Editing a nanobody against an Aphanomyces astaci gag domain protein

The target was a retrotransposon gag domain-containing protein from Aphanomyces astaci, possibly just one domain of it: MTNKEEVEFTHTRANGGKAKKIMRMFTGSGWEAWLVFGLNLFDYTRWMQYQFNDESAMEALHDDIQLLLHGHHLDKYLSSTTNHPNNRNLPYTQQIQLGMAFLTELHCPIGTREILLERLRRLRKRGNQRVAEYSVEFNRWLRKLSILQASEKEQLSTNDQLQIYKSAMPTNFQIEFRKKYGVRVFESIEDVEAAFTTIENDFSFIRGLENVKPNAAPFKPDKAKTKFKEDRKTTTSPYDKQAKRSAKTCGFCESKNYKADNHSQSRHSVC

The starting binder was a nanobody (VHH): QVQLQESGGGLVQAGGSLRLSCAASGNKSDLRLMGWYRQAPGKEREFVAAITRNGRIIYADSVKGRFTISRDNAKNTVYLQMNSLKPEDTAVYYCASIATGYWGQGTQVTVSS

The two are predicted to dock like this:
Amino acid sequence: MTNKEEVEFTHTRANGGKAKKIMRMFTGSGWEAWLVFGLNLFDYTRWMQYQFNDESAMEALHDDIQLLLHGHHLDKYLSSTTNHPNNRNLPYTQQIQLGMAFLTELHCPIGTREILLERLRRLRKRGNQRVAEYSVEFNRWLRKLSILQASEKEQLSTNDQLQIYKSAMPTNFQIEFRKKYGVRVFESIEDVEAAFTTIENDFSFIRGLENVKPNAAPFKPDKAKTKFKEDRKTTTSPYDKQAKRSAKTCGFCESKNYKADNHSQSRHSVC
Amino acid sequence: QVQLQESGGGLVQAGGSLRLSCAASGNKSDLRLMGWYRQAPGKEREFVAAITRNGRIIYADSVKGRFTISRDNAKNTVYLQMNSLKPEDTAVYYCASIATGYWGQGTQVTVSS
């Protein structure tokens, strides 16, 4: 506990086996660190299989939280829970709610939720990231927002969640999605994820067929893209190329308020 | 220093309504989590409701659906709308800045049958 930023928890599973999990204490400051702590605590609660309607589980969670907090943070948690003469008799779920609400107010000033929303709207699935992996990340962002949610009225509507999720997909996935489903109304992130996973698998299957080594080399789609590049390489305007790639353009021509388009061949000698 | 002043208590018949107010002053860091507590004669003080500056609300089970806590951050005032009052709600109601040790002097609510 002293200089350690980690606590080891042990959970005896139904088969009698013991599982261990190392959790980081909250020792930082600021809203980003607090929200990461909140996410990790939620994951821990799921790992321990604590049920929120189980009072003995909530007592255990209350104790575990006290082990994960340090210094001023622990003091403030306790002041609203165990050390509060009137709150200490509440159900442990309510005590945890009060303590965590106080700490969230301490670390997350008004306006923090709007910052998260802006970041969520900019979130994109990366090329090296599978759709399912993006969904895990997206759901973690939604959970950060719910930590800051003051009421159910502040919750992003399902429609808003779905639109943000769809907009994060690569353009070619979004095009295929519109082709397959049109204006079909989806009611959950899970259903939309399944649709995009099918699209992802279709692209991966085609790629896998291209990697099979038959007795003849397959024609690569990159050659079609190369043909587009050949059209761009055959543009007849060297000055357009000069304007964009002018890091190595002739400094002689640029130093004289003269447009290169009118250069004679003799002026275009070695620079 | 936090100062808390309750108002709006009184006598009301069962089924009636009252609205309590708590005017708060002091350092804004001491007004993050505000709440209402009550103490009936011969009983320990008990939690009723809490609200954060961002509007997150927590209710005791005995008052859910009947009481509504709210807050006006510009006026530093916390409210408790009490509907469908029962004789069991008879108590002195205290405003508190939770986790800081600051309390109001209380306001009496009496619900007659």

The site combined helical target residues, including Ser80, Leu98, Phe102 and Glu105, with loop residues such as His84, Asn87, Ile110 and Ala150. The binder's CDR1 lay against Phe102 and its neighbours, CDR2 stretched from Gln94 to Ala150, CDR3 sat near Ser80, and the framework met the His84 loop. Numbering is sequential along each chain and follows no antibody scheme.

All structures and binding outcomes here were predicted, and none was measured. Each mutant was built from and compared with the best design so far, called the incumbent.

The first mutant, G55F with I98F, was expected to hurt binding badly. The binder's Gly55 in CDR2 had only grazed target Ala150, while Ile98 in CDR3 rested on target Ser80. The mutant could not be placed reliably. Either ring may have been too bulky, and replacing glycine also restricts how a loop can turn.

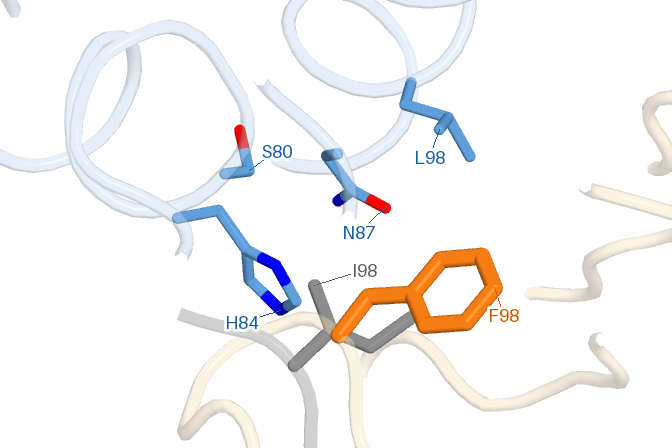
I98F beside target Ser80, His84, Asn87 and Leu98, with the old side chain gray, the new one orange and target residues blue. Here and below, any dashes link polar atoms that lie close in one sampled model; the text goes by what most predictions agree on, which may be fewer bonds.

N54S, in CDR2, was expected to make little difference. The binder's Asn54 had hydrogen-bonded to target Glu105 through both backbone and side chain. Serine kept both bonds, its hydroxyl being a suitable donor to a carboxylate, and gave up only the packing against target Ile110. The incumbent stayed.

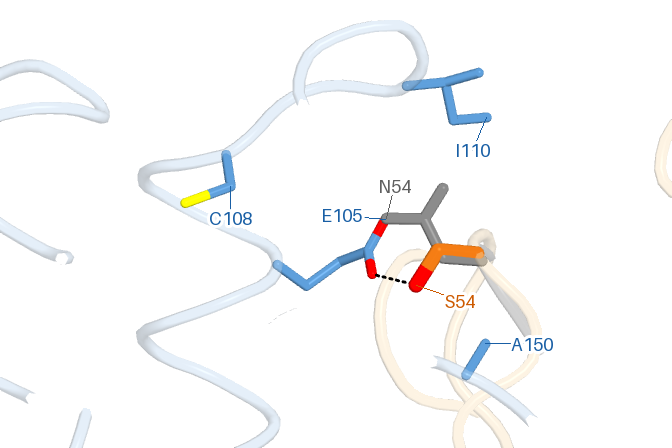
N54S with target Glu105, Cys108, Ile110 and Ala150.

Combining L33D and Y59E was expected to hurt severely. The binder's Leu33 in CDR1 had leaned on target Phe102, and the backbone of Tyr59 in CDR2 had bonded to target Gln94. No dependable pose emerged. Burying a short, charged aspartate beside an aromatic ring could be costly, although losing the tyrosine may have mattered as much.

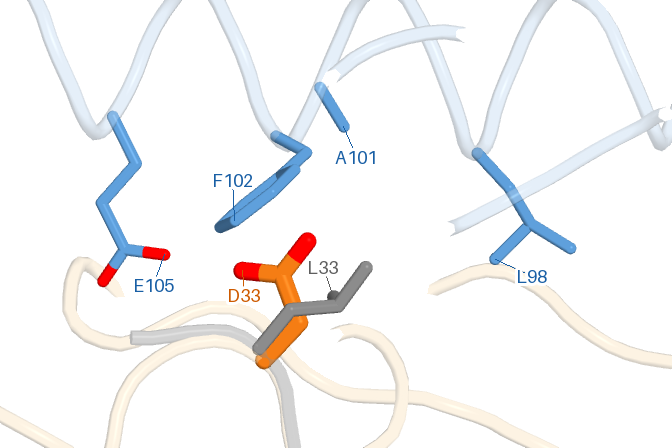
L33D near target Leu98, Ala101, Phe102 and Glu105.

For I58F with A99T, the expected harm was also large. The binder's Ile58 in CDR2 had fitted against target Gln97 and Leu98, and Ala99 in CDR3 against target Ser79, Ser80 and Phe102. Both edits added volume where the surfaces already met, so crowding may explain why the mutant's placement was uncertain.

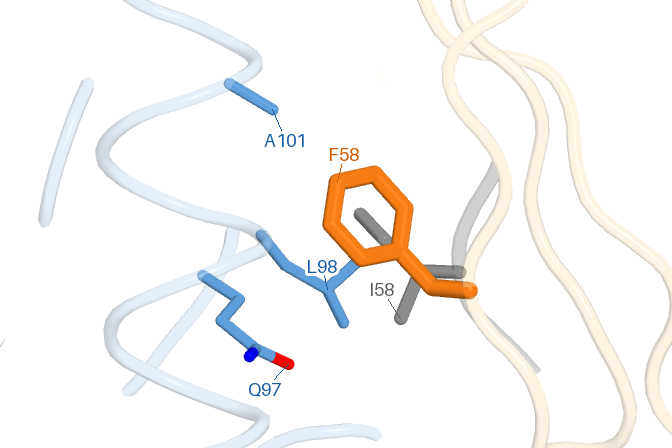
I58F next to target Gln97, Leu98 and Ala101.

A50L on its own was expected to hurt greatly. The binder's Ala50 in CDR2 had just brushed target Leu98, and the leucine mutant gave no credible complex. Light contact need not mean spare room: the binder's Phe47 and Ile58 already packed around that target leucine.

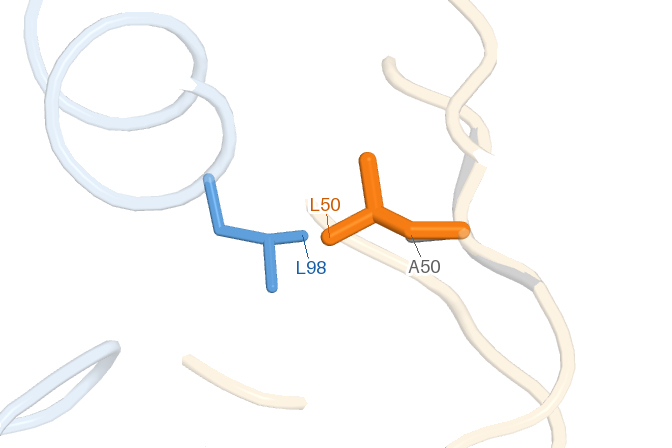
A50L laid onto the earlier design's pose, beside target Leu98.

Another CDR2 edit, T52N, was expected to do serious harm. The binder's Thr52 had both packed against target Glu105 and hydrogen-bonded to it, whereas asparagine left the pose unresolved. Asparagine can also donate hydrogen bonds, so the trouble may have been its longer reach or the loss of threonine's branched shape.

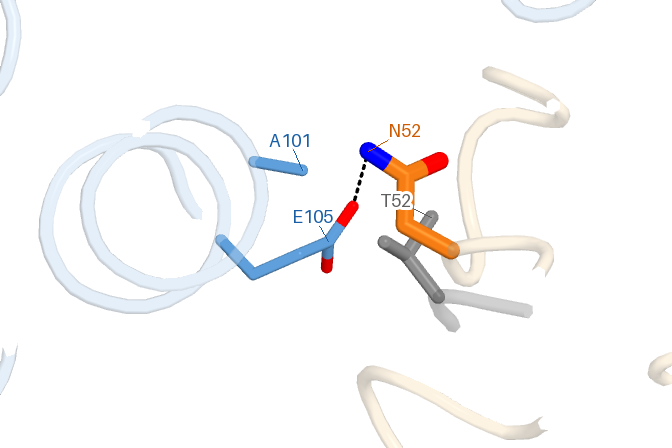
T52N with target Ala101 and Glu105.

N54K was expected to hurt. Lysine might seem a natural partner for target Glu105, but the binder's Asn54 had engaged that residue at close range, and the mutant had no trustworthy pose. Since serine had been tolerated, the position seemed to suit a short donor better than a long, charged one.

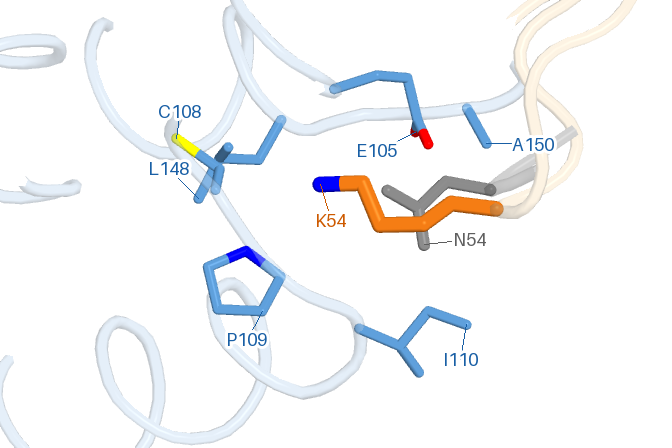
N54K among target Glu105, Cys108, Ile110, Leu148 and Ala150.

R56V together with G101Q was expected to help greatly. The binder's Arg56 in CDR2 had bonded to the backbone of target Ile147 and Gln149 and packed on Ala150, while valine only skimmed that region. In CDR3, the binder's Gly101 had made no lasting contact, but glutamine settled against target His84 and Pro85.

Elsewhere, the binder's Ile98 gained a backbone bond to target His84, and its Arg32 reached target Phe102. The binder's Thr52 lost its bond to target Glu105, and Ala99 drew away from target Ser79 and Ser80. A better grip on the His84 loop may have outweighed these losses, though neither edit was tested alone. This mutant became the incumbent.

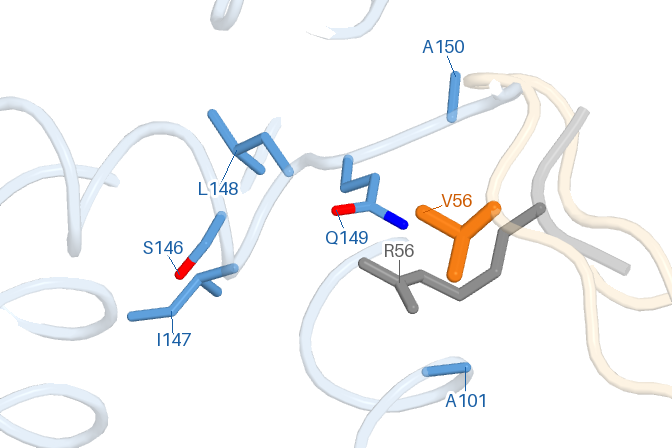
R56V with target Ala101 and the stretch from Ser146 to Ala150.

Pairing L33N with Q101W was expected to hurt markedly. The edits disturbed two contacts, binder Leu33 on target Phe102 and binder Gln101 on target His84 and Pro85, and no convincing pose remained. Asparagine offers a ring little nonpolar surface, and tryptophan may have been too large for the loop.

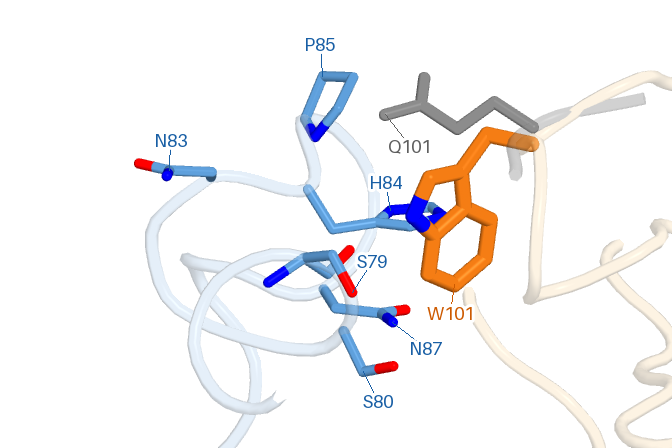
Q101W laid onto the earlier design's pose, near target Ser79, Asn83, His84 and Pro85.

L33E with A99S was expected to leave binding about the same. The binder's Glu33 still packed against target Phe102 and added a hydrogen bond to target Ser80, while its Ser99 kept Phe102 and touched target Ser79. Glutamate's extra methylene may let it cover the ring while pointing its charge aside, which aspartate would do less easily. The added contacts brought no clear gain, and the incumbent stood.

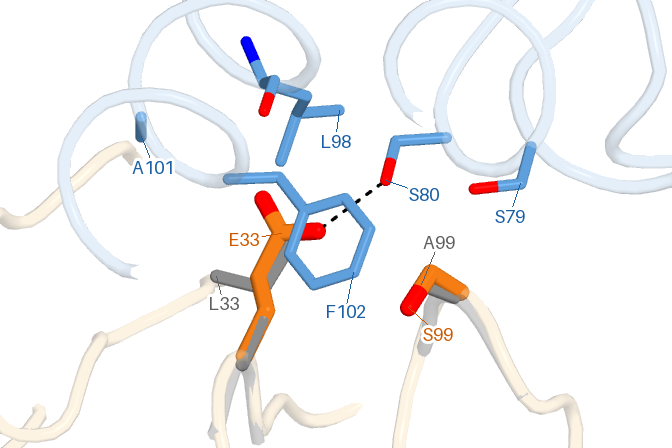
L33E and A99S with target Ser79, Ser80 and Phe102.

N54S, now on a binder carrying Val56 and Gln101, was expected to help. In this background the binder's Asn54 had bonded to target Glu105 and to the backbone of Cys108 and Ile110, as well as packing on Ile110. Serine kept only a side-chain bond to Glu105, and the binder's Arg53 lost its backbone bond to that residue.

However, the binder's Thr52 regained its bond to target Glu105, Val56 packed on target Ala150, and Trp103 on target His84. The smaller residue may have let its neighbours settle. A previously neutral edit had paid off in a new context, and it joined the incumbent.

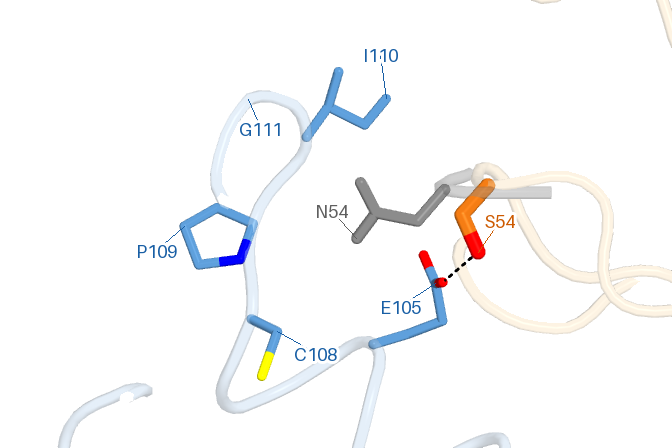
N54S beside target Glu105, Cys108, Pro109 and Ile110.

A large loss was expected from L33V with I58T. The binder's Leu33 had covered target Phe102, and its Ile58 had covered target Gln97 and Leu98. The mutant could not be positioned with confidence. Valine is shorter than leucine and threonine is smaller and more polar than isoleucine, so either could have loosened the packing.

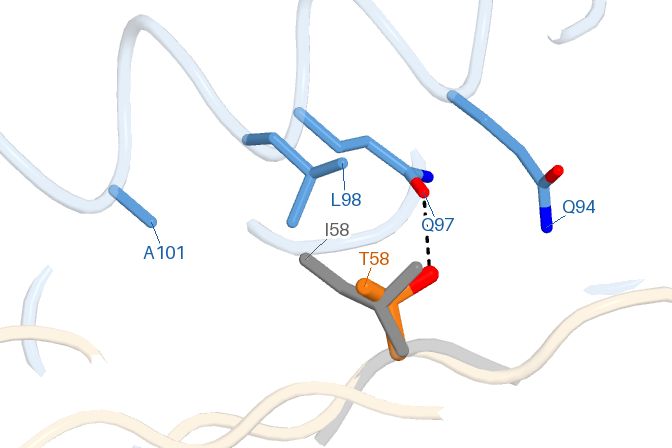
I58T with target Gln94, Gln97, Leu98 and Ala101.

The double edit R32L and R53L was expected to help. In CDR1, the binder's Leu32 packed against target Phe102, Glu105 and Leu106, just as arginine had. In CDR2, Leu53 traded arginine's salt bridge with target Glu105 for a backbone hydrogen bond and stayed against target Ile110. The binder's Thr52 again lost its bond to Glu105. Leucine may suit these largely nonpolar surroundings without the cost of burying a charge, though the credit could not be divided. Both edits were carried forward.

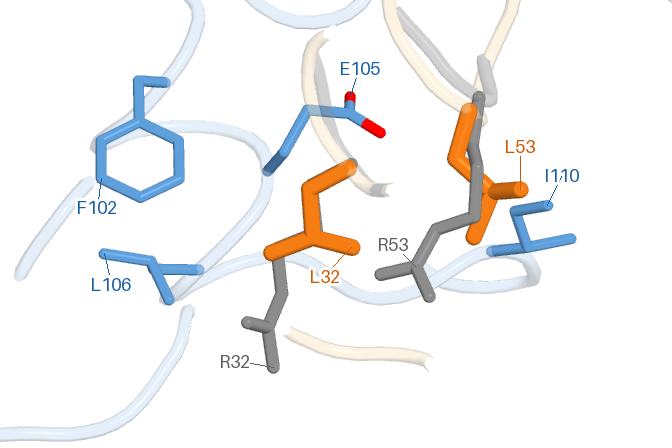
R32L and R53L with target Phe102, Glu105, Leu106 and Ile110.

T52K with Q101H was expected to hurt. The binder's Lys52 still touched target Glu105, but formed no salt bridge and lost threonine's packing on target Ala101. The binder's Gln101 had by now been bonding to the backbone of target Ser79 and Asn83, and histidine kept only the Ser79 bond while still resting on His84. A few contacts appeared elsewhere, but the binder's Tyr37, Phe47 and Val56 lost packing on target Asn87, Leu98 and Ala150 respectively, suggesting that the whole binder had shifted.

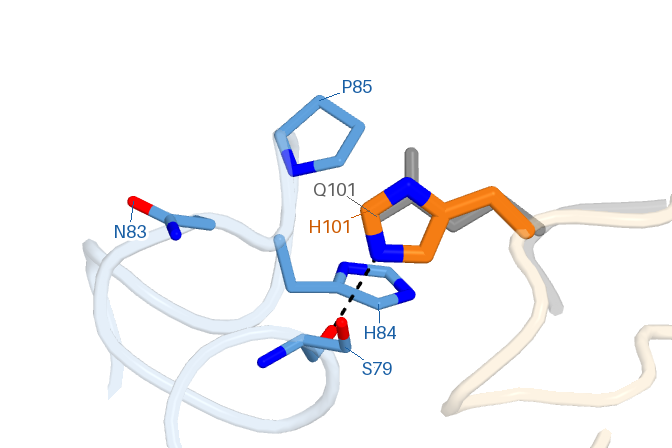
Q101H near target Ser79, Asn83, His84 and Pro85.

L53I with I98W was expected to hurt heavily. The binder's Ile53 only grazed target Glu105 and Ile110, which leucine had engaged closely. Its Trp98 spread over target Ser80, Asn87 and Leu98 but lacked the backbone bond to His84. Although the binder's Thr52 recovered its bond to target Glu105, it left target Ala101, and framework Tyr37 and Arg45 lost contacts with target Asn87 and Asn86. The large ring may have displaced the framework, or isoleucine's branching may have misaligned CDR2.

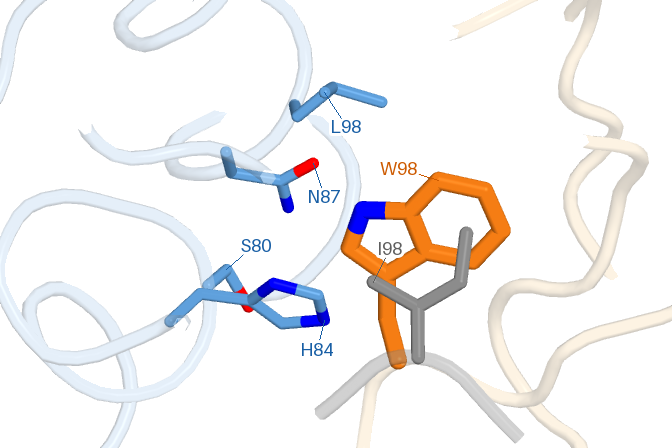
I98W among target Ser80, His84, Asn87 and Leu98.

The best design carried R32L, R53L, N54S, R56V and G101Q, had a confidently modelled interface, and was predicted to bind far better than the start: QVQLQESGGGLVQAGGSLRLSCAASGNKSDLLLMGWYRQAPGKEREFVAAITLSGVIIYADSVKGRFTISRDNAKNTVYLQMNSLKPEDTAVYYCASIATQYWGQGTQVTVSS

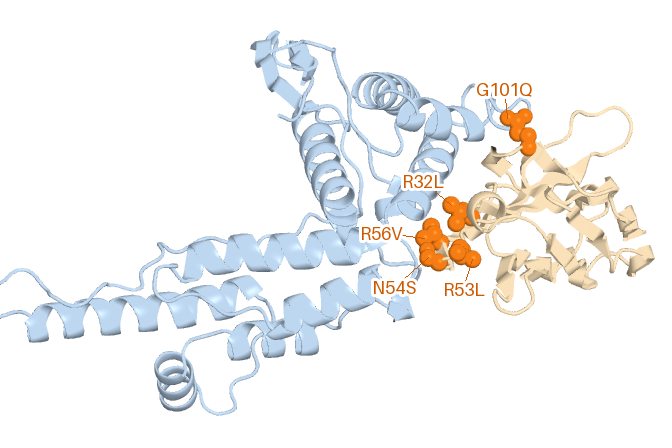
The whole final complex, with the target pale blue, the binder pale orange and side chains that differ from the start as orange spheres.

Against this target, the predictions favored moderate-sized nonpolar side chains over the helical face and its edge. Binder Leu32 and Leu33 covered target Phe102, Leu53 met target Ile110, Phe47 and Ile58 met target Leu98, and Val56 met target Ala150. Around target Glu105 they favored compact hydroxyl residues, binder Thr52 and Ser54, along with backbone hydrogen bonds. At the target's His84 loop they favored binder Gln101, which could both pack and bond to backbone, supported by Ile98 and framework Tyr37, Arg45 and Trp103.

The clearest changes to avoid, each predicted to hurt on its own, were leucine at binder position 50, asparagine at 52 and lysine at 54. Aromatic rings at 55, 58, 98 or 101, and shorter side chains at 33 or 58, were also disfavored, though only in paired edits. Overall, the predictions favored a close fit over added bulk or a positive charge aimed at target Glu105.